Biochemist: This site mixes exposed strand backbone, greasy side chains and acidic groups, so a binder must replace the water around some without stranding the charges of others. What are we working with?

Structural biologist: A YggL family protein from Achromobacter, possibly just one domain of it, and a 63-residue minibinder. All structures and binding effects here come from a prediction model, not from laboratory tests.

Biochemist: The target sequence is: MPKPKMRTPSFNVPAGKRLDRLTRRQRKKLHVGEFQQFVFEVRALLKEDSSDETLLDSLIDMIESRKLYFGGMVGQSKIDGLVSSAIGSPSDEDRQAVLDWLHKRPEVTEAKAGAFVDAWYGWD

The starting binder is: GITIVFRFKGGRVYVESTPNNPFLEEVKRKLEAAAAEDEEGERALNFFRLVLRRLPRRLAQQQ

Modelled complex:
Amino acid sequence: MPKPKMRTPSFNVPAGKRLDRLTRRQRKKLHVGEFQQFVFEVRALLKEDSSDETLLDSLIDMIESRKLYFGGMVGQSKIDGLVSSAIGSPSDEDRQAVLDWLHKRPEVTEAKAGAFVDAWYGWD
Amino acid sequence: GITIVFRFKGGRVYVESTPNNPFLEEVKRKLEAAAAEDEEGERALNFFRLVLRRLPRRLAQQQ
């Protein structure tokens, strides 16, 4: 399958019909309901001569202060990665905070965050 | 070049990704062990896999 599904309907199993019949142990094993994991994409463009590594370290510190993970790539004046949480899922407030933080950086010329995608079922 | 970053139980890992990078294999083994222990580990392993799926093929070799 060539690309992930990034649609809102993929954030939940058809929850009303199946989720109500699952025990907590089953929901945990299937990564649904309260055990769903979401990720969102973060992309940034940087000024040509900026120190990518210093900015990336600071970004990751900021993300981790919110009990989130960052995993991704830096190079060619770009940052491109995913953000998730060890427990639960990122919130709208978390995503906005990451964006706001990036937009305040003088070395950042553009920053975008993606929609929430189910980490288990939103990809092929 | 391109540097790949992961948050990894208790630490931050920086890696230049290649298909046969021994360091990535060690990271993978540690994440598999963590996944066997609890759900936090399972989520970390899955997240690692998602990050790897986004890597350009060029990271494994220069085009």

How do they meet?

Structural biologist: The binder's first strand pairs with the target's strand from Phe70 to Val74, and its second helix lies across the neighbouring sheet and loops. Each trial mutates the binder and is compared with the reference, the best design so far.

Biochemist: Trial 1 puts leucine in place of Arg7, methionine in place of Phe47 and phenylalanine in place of Val51. Arg7 forms a salt bridge with the target's Glu64, while Phe47 and Val51 rest on its sheet around Gly71.

Structural biologist: The variant ranks lower, with no reliable binding geometry. Altered packing over the sheet might be responsible, but the mutations cannot be separated.

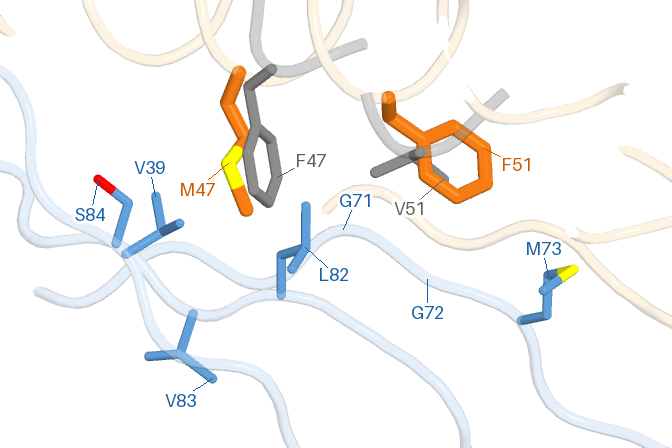
Methionine in place of Phe47 and phenylalanine in place of Val51 near the target's Val39, Gly71 and Leu82, with old side chains gray, new ones orange and target residues blue. In every panel, a dashed line is a polar contact in that particular model; the discussion ignores those that don't recur across predictions.

Biochemist: What about isoleucine in place of Tyr14, a second-strand residue hydrogen-bonded to the target's Asp57?

Structural biologist: The ranking is essentially unchanged. Ile14 makes no lasting contact, and the binder's Arg12 loses its salt bridge to the target's Asp61, so both polar links seem dispensable.

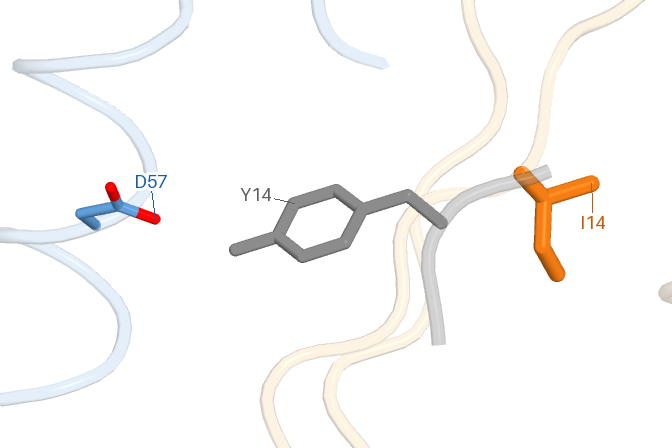
Isoleucine in place of Tyr14, with the target's Asp57.

Biochemist: And proline in place of Leu59, in a binder loop with no persistent target contact?

Structural biologist: The two designs rank about level. Proline also stays clear of the target, and the loop apparently tolerates its rigidity.

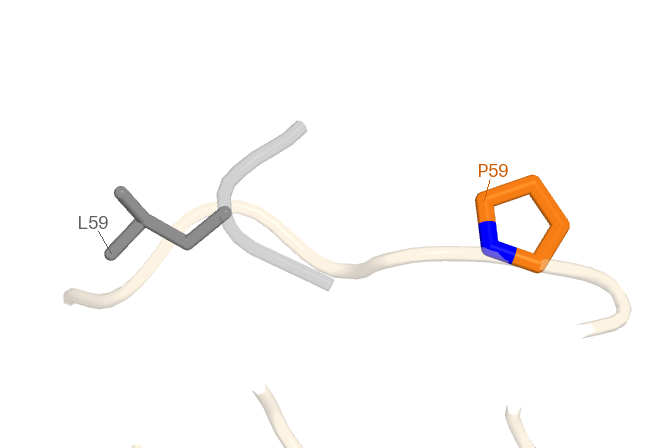
Proline in place of Leu59, with the old binder overlaid on the new pose and no target residue close enough to draw.

Biochemist: Trial 4 has valine in place of Arg12, which lies against the target's Ile60 and pairs with Asp61 and Glu64.

Structural biologist: Predicted binding hardly moves. Valine keeps none of those contacts, though the binder's Arg7 now reaches Ile60. Perhaps water competes well for those acids, leaving the salt bridges little net value.

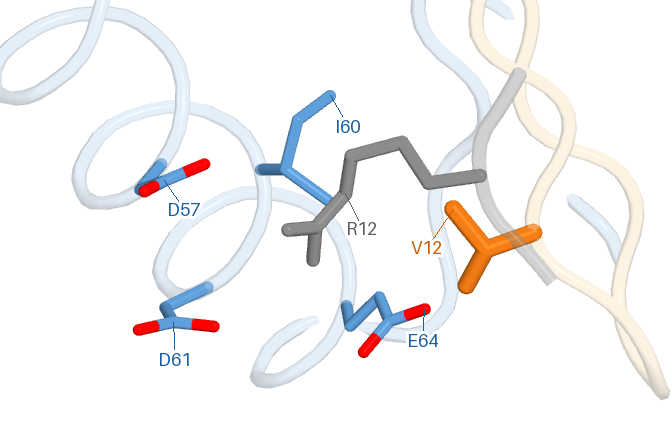
Valine in place of Arg12, with the target's Ile60, Asp61 and Glu64.

Biochemist: Next come isoleucine in place of Tyr14, serine in place of Asn20 and histidine in place of Asn46. Loop residue Asn20 is off the interface; Asn46, in the second helix, hydrogen-bonds to the target's Ala119 backbone and touches Trp120.

Structural biologist: It is about even by the score. The Asp57 bond goes again, as does the binder's Val5 backbone bond to the target's Gly72. Histidine, also a hydrogen-bond donor, preserves both of asparagine's interactions.

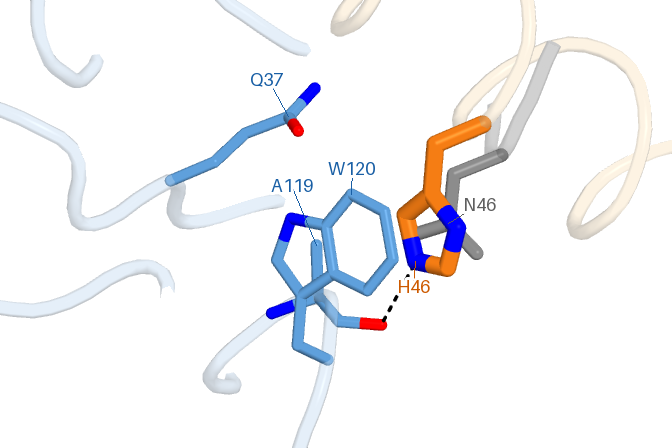
Histidine in place of Asn46, with the target's Gln37, Ala119 and Trp120.

Biochemist: What of tyrosine in place of Phe6, which only grazes the target's Phe70?

Structural biologist: The ranking holds steady. Tyrosine's contact is just as faint, and its hydroxyl finds no target partner.

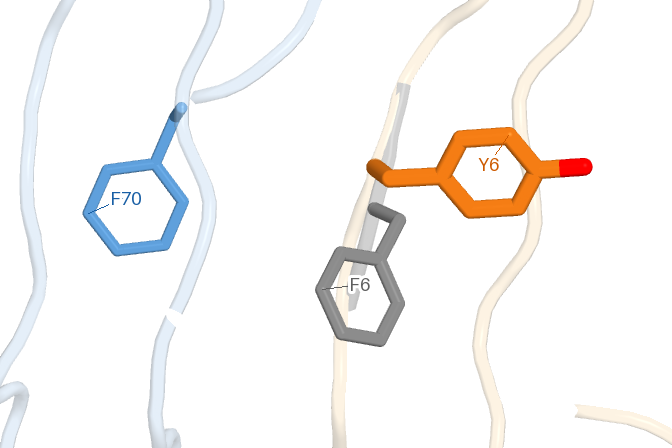
Tyrosine in place of Phe6, with the target's Phe70.

Biochemist: Trial 7 combines leucine in place of Thr3, glutamate in place of Lys30 and proline in place of Asn46. Thr3 pairs through its backbone with the target's Val74, Lys30 sits off the interface in the first helix, and Asn46 meets Ala119 and Trp120.

Structural biologist: Together they are predicted to diminish binding, and no convincing complex emerges. Proline lacks the backbone NH a helix needs, making it one plausible culprit.

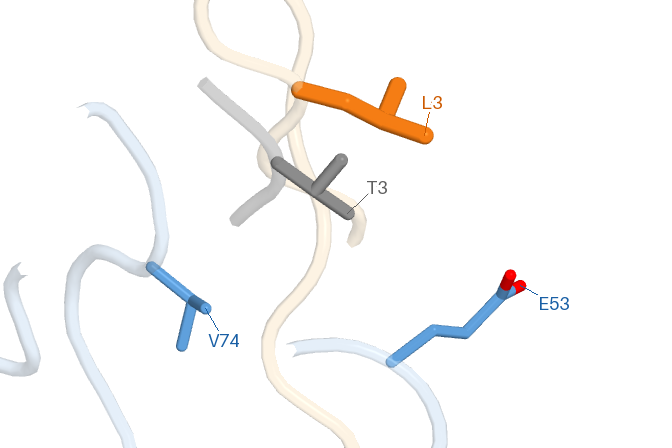
Leucine in place of Thr3, with the target's Glu53 and Val74.

Biochemist: Now take tyrosine in place of Val5, valine in place of Glu42 and tryptophan in place of Phe47. Val5 touches the target's Leu56 and Ile60, Glu42 brushes His31 and Trp120, and Phe47 covers the sheet.

Structural biologist: That variant is inferior by the score, its placement uncertain. Larger rings could crowd the interface, though the valine may contribute too.

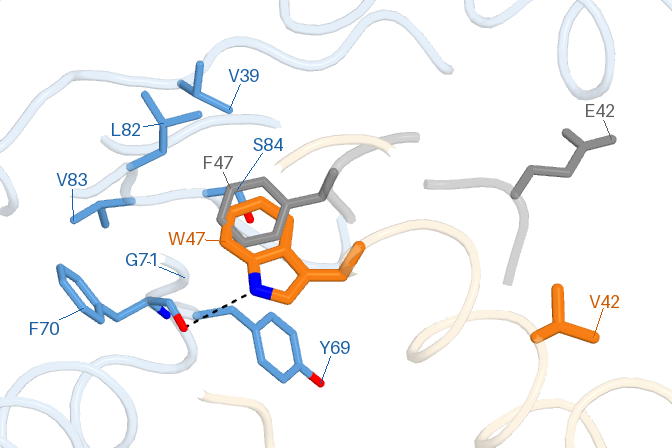
Tryptophan in place of Phe47 and valine in place of Glu42, with target residues including Val39, Tyr69 and Leu82.

Biochemist: How about glutamate in place of Arg58, a loop residue without a regular target partner?

Structural biologist: It ranks much the same. Glutamate finds no partner either, which probably explains why reversing the charge matters so little here.

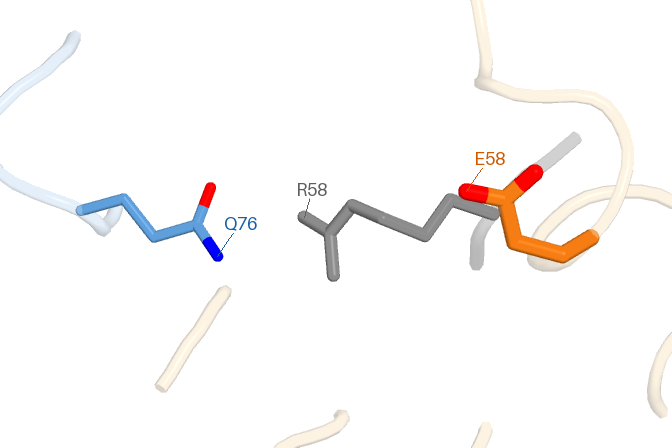
Glutamate in place of Arg58, with the target's Gln76.

Biochemist: Trial 10 brings tyrosine in place of Arg7, proline in place of Glu39 and isoleucine in place of Leu50. Arg7 meets the target's Glu64 and Tyr69, Glu39 its Lys28 and Phe35, and Leu50 its Ala119 and Trp123.

Structural biologist: This ranks lower, without a dependable pose. Proline and beta-branched isoleucine could both unsettle the second helix, but no single cause is isolated.

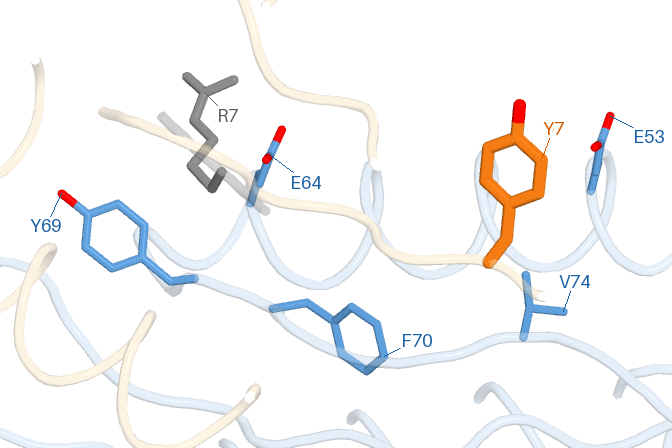
Tyrosine in place of Arg7, overlaid on the earlier design's pose, with the target's Glu64, Tyr69 and Phe70.

Biochemist: And isoleucine in place of Glu42 alone, given its glancing contact with the target's His31 and Trp120?

Structural biologist: It is predicted to diminish binding, and the docking becomes uncertain. Such faint contacts don't explain that. Isoleucine, like the earlier valine, removes a charge and adds beta-branching, either of which might matter in this helix.

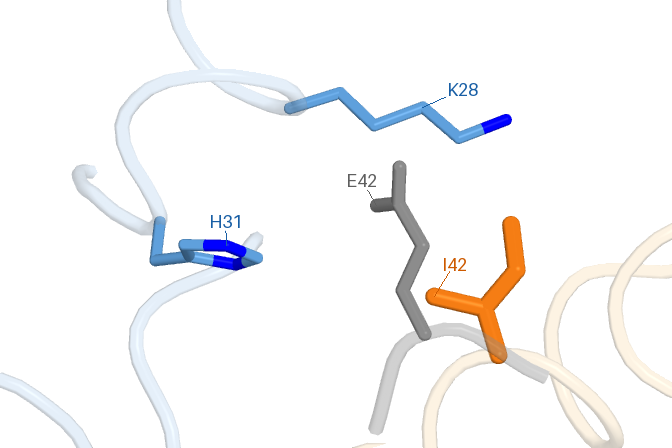
Isoleucine in place of Glu42, with the target's Lys28 and His31.

Biochemist: Trial 12 puts methionine in place of Arg54. That helix residue touches the target's Leu82 and forms salt bridges with Glu41 and Asp80, close to the target's own Arg43.

Structural biologist: The mutation is predicted to boost binding, and this becomes the reference. Methionine keeps the Leu82 contact, while the binder's Arg58 takes over Asp80. Relief of repulsion from the target's Arg43 may help in this setting.

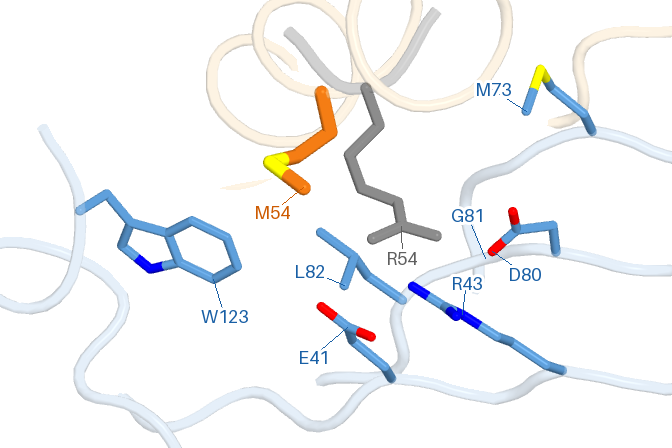
Methionine in place of Arg54, with the target's Glu41, Arg43, Asp80 and Leu82.

Biochemist: On that background, what does leucine in place of Thr3 do by itself? Threonine's backbone pairs with the target's Val74.

Structural biologist: It ranks lower. Leu3 touches the target's Leu56 and pairs with Gly72, formerly the partner of the binder's Val5, suggesting the strand slips out of register. The binder's Tyr14 and Asn46 also lose their hydrogen bonds.

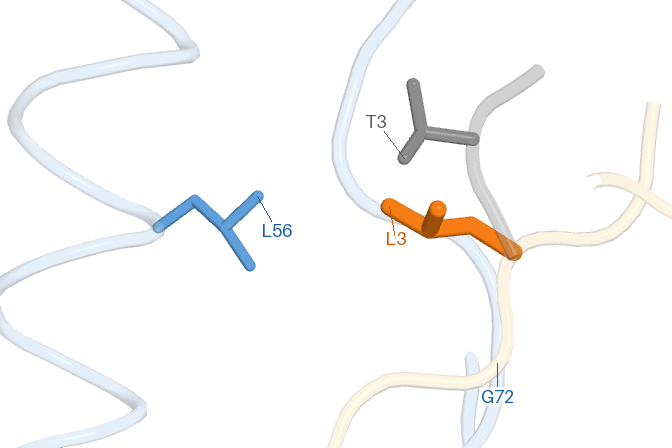
Leucine in place of Thr3, with the target's Leu56 and Gly72 and the old binder overlaid on the new pose.

Biochemist: And phenylalanine in place of Leu50, now nestled against the target's Leu82, Ala119 and Trp123?

Structural biologist: By the score it is inferior. The ring keeps those neighbours and adds the target's Val39, so more contact isn't necessarily better; its shape may fit less well.

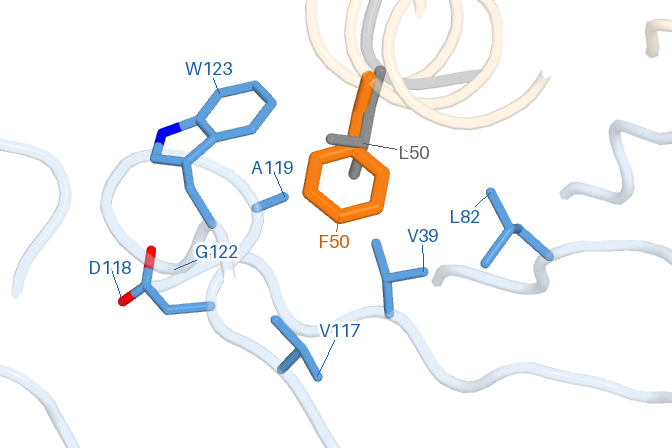
Phenylalanine in place of Leu50, with the target's Val39, Leu82, Ala119 and Trp123.

Biochemist: Trial 15 has leucine in place of Arg7, proline in place of Lys9 and arginine in place of Met54. In the reference, Arg7 pairs with the target's Glu64, loop residue Lys9 has no stable partner, and Met54 touches Leu82.

Structural biologist: It ranks far higher and becomes the reference. Leu7 settles among the target's Leu59, Ile60, Ile63 and Phe70, with a backbone bond to Phe70. Pro9 lies against its Lys67, Leu68, Tyr69 and Ala86. Arg54 regains its salt bridges, while Arg12 loses its own. Burying nonpolar surface probably drives the gain, but leucine also appears in the lower-ranking first trial and cannot take the credit alone.

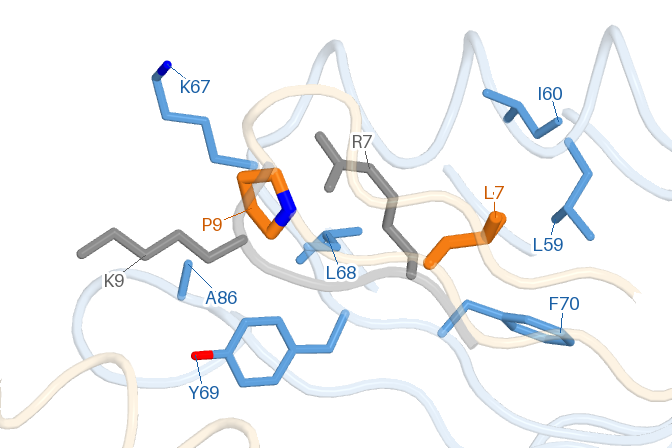
Leucine in place of Arg7 and proline in place of Lys9, with the target's Leu59, Ile60, Tyr69 and Phe70.

Biochemist: Next are leucine in place of Phe6, phenylalanine in place of Asn46 and tryptophan in place of Phe47. Phe6 now touches the target's Gly71, Asn46 bonds to Ala119, and Phe47 still covers the sheet.

Structural biologist: The design ranks far lower, with no credible pose. Phenylalanine cannot donate asparagine's hydrogen bond and tryptophan may be too bulky, though neither is tested alone.

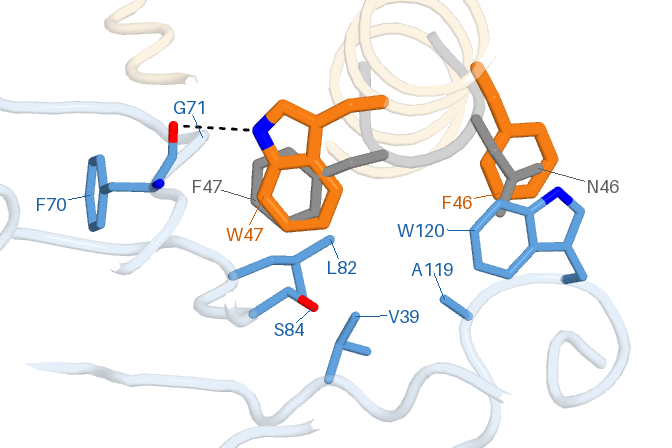
Tryptophan in place of Phe47 and phenylalanine in place of Asn46, with the target's Val39, Leu82, Ala119 and Trp120.

Biochemist: What about methionine in place of Phe8, arginine in place of Glu39 and leucine in place of Glu40? Phe8 and Glu40 touch the target's Tyr69, Glu40 through hydrogen bonds too, and Glu39 lies against Lys28 and Phe35.

Structural biologist: They are predicted to diminish binding greatly. Met8 still reaches Tyr69, but Arg39 and Leu40 disengage. Lost hydrogen bonds and a positive charge near the target's Lys28 are plausible causes.

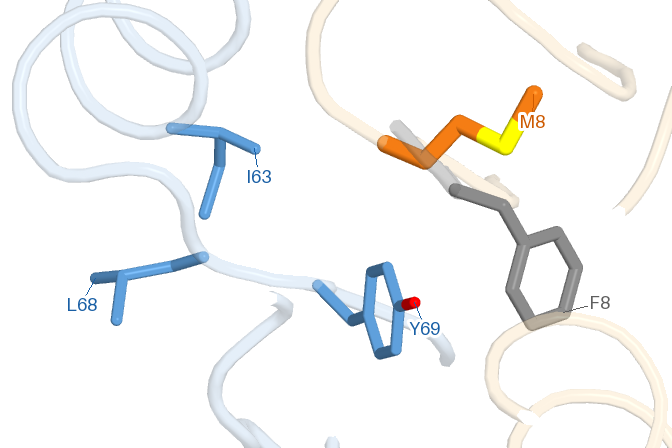
Methionine in place of Phe8, with the target's Ile63, Leu68 and Tyr69.

Biochemist: Then there is glutamate in place of Leu7, leucine in place of Phe8 and asparagine in place of Arg43. Leu7 occupies the nonpolar patch and Phe8 touches the target's Tyr69. The binder's Arg43 meets Gln37 and Tyr69 and bonds to the backbone of Ser85 and Gly88.

Structural biologist: This is far inferior by the score. Glu7 leaves the target's Leu59 and Ile63 and approaches Glu64, a like charge. Leu8 scarcely reaches Tyr69, and Asn43 bonds to Ala86 instead. Repulsion and looser packing probably both contribute.

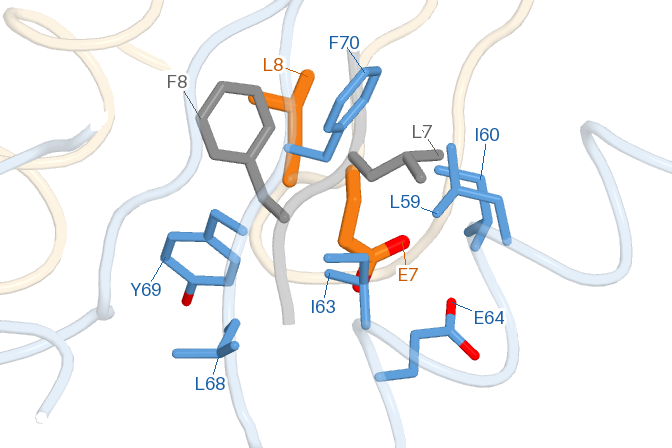
Glutamate in place of Leu7 and leucine in place of Phe8, with the target's Ile60, Glu64 and Tyr69.

Biochemist: Which design is best overall?

Structural biologist: That of trial 15, which ranks far above the start and has a confidently predicted interface. With Arg54 restored, only Leu7 and Pro9 are new: GITIVFLFPGGRVYVESTPNNPFLEEVKRKLEAAAAEDEEGERALNFFRLVLRRLPRRLAQQQ

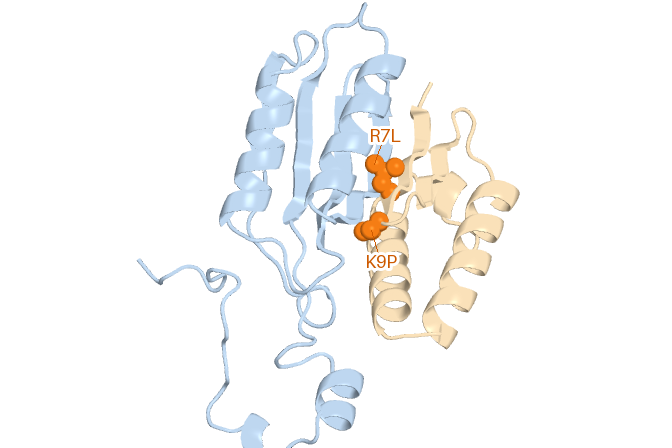
The whole final complex, target pale blue and binder pale orange, with side chains that differ from the start as orange spheres.

Biochemist: So what does this target want from a binder?

Structural biologist: The predictions favor a strand held in register, with the binder's Thr3, Val5 and Leu7 paired to the target's Val74, Gly72 and Phe70. They favor leucine at 7 together with proline at 9, covering the target's nonpolar surface from Leu59 to Phe70, with Phe8 against Tyr69.

In the binder's helix, they favor Phe47 and Leu50 for packing, Glu39 by the target's Lys28, and hydrogen-bonding side chains at 40, 43 and 46, although most of that evidence comes from combined mutations. Position 54 accommodates methionine or arginine, depending on context, and the polar contacts at 12 and 14 look optional.

They disfavor leucine at 3, isoleucine at 42 and phenylalanine at 50. Less certainly, they argue against tryptophan at 47, prolines in the binding helix and an acid at 7 facing the target's Glu64.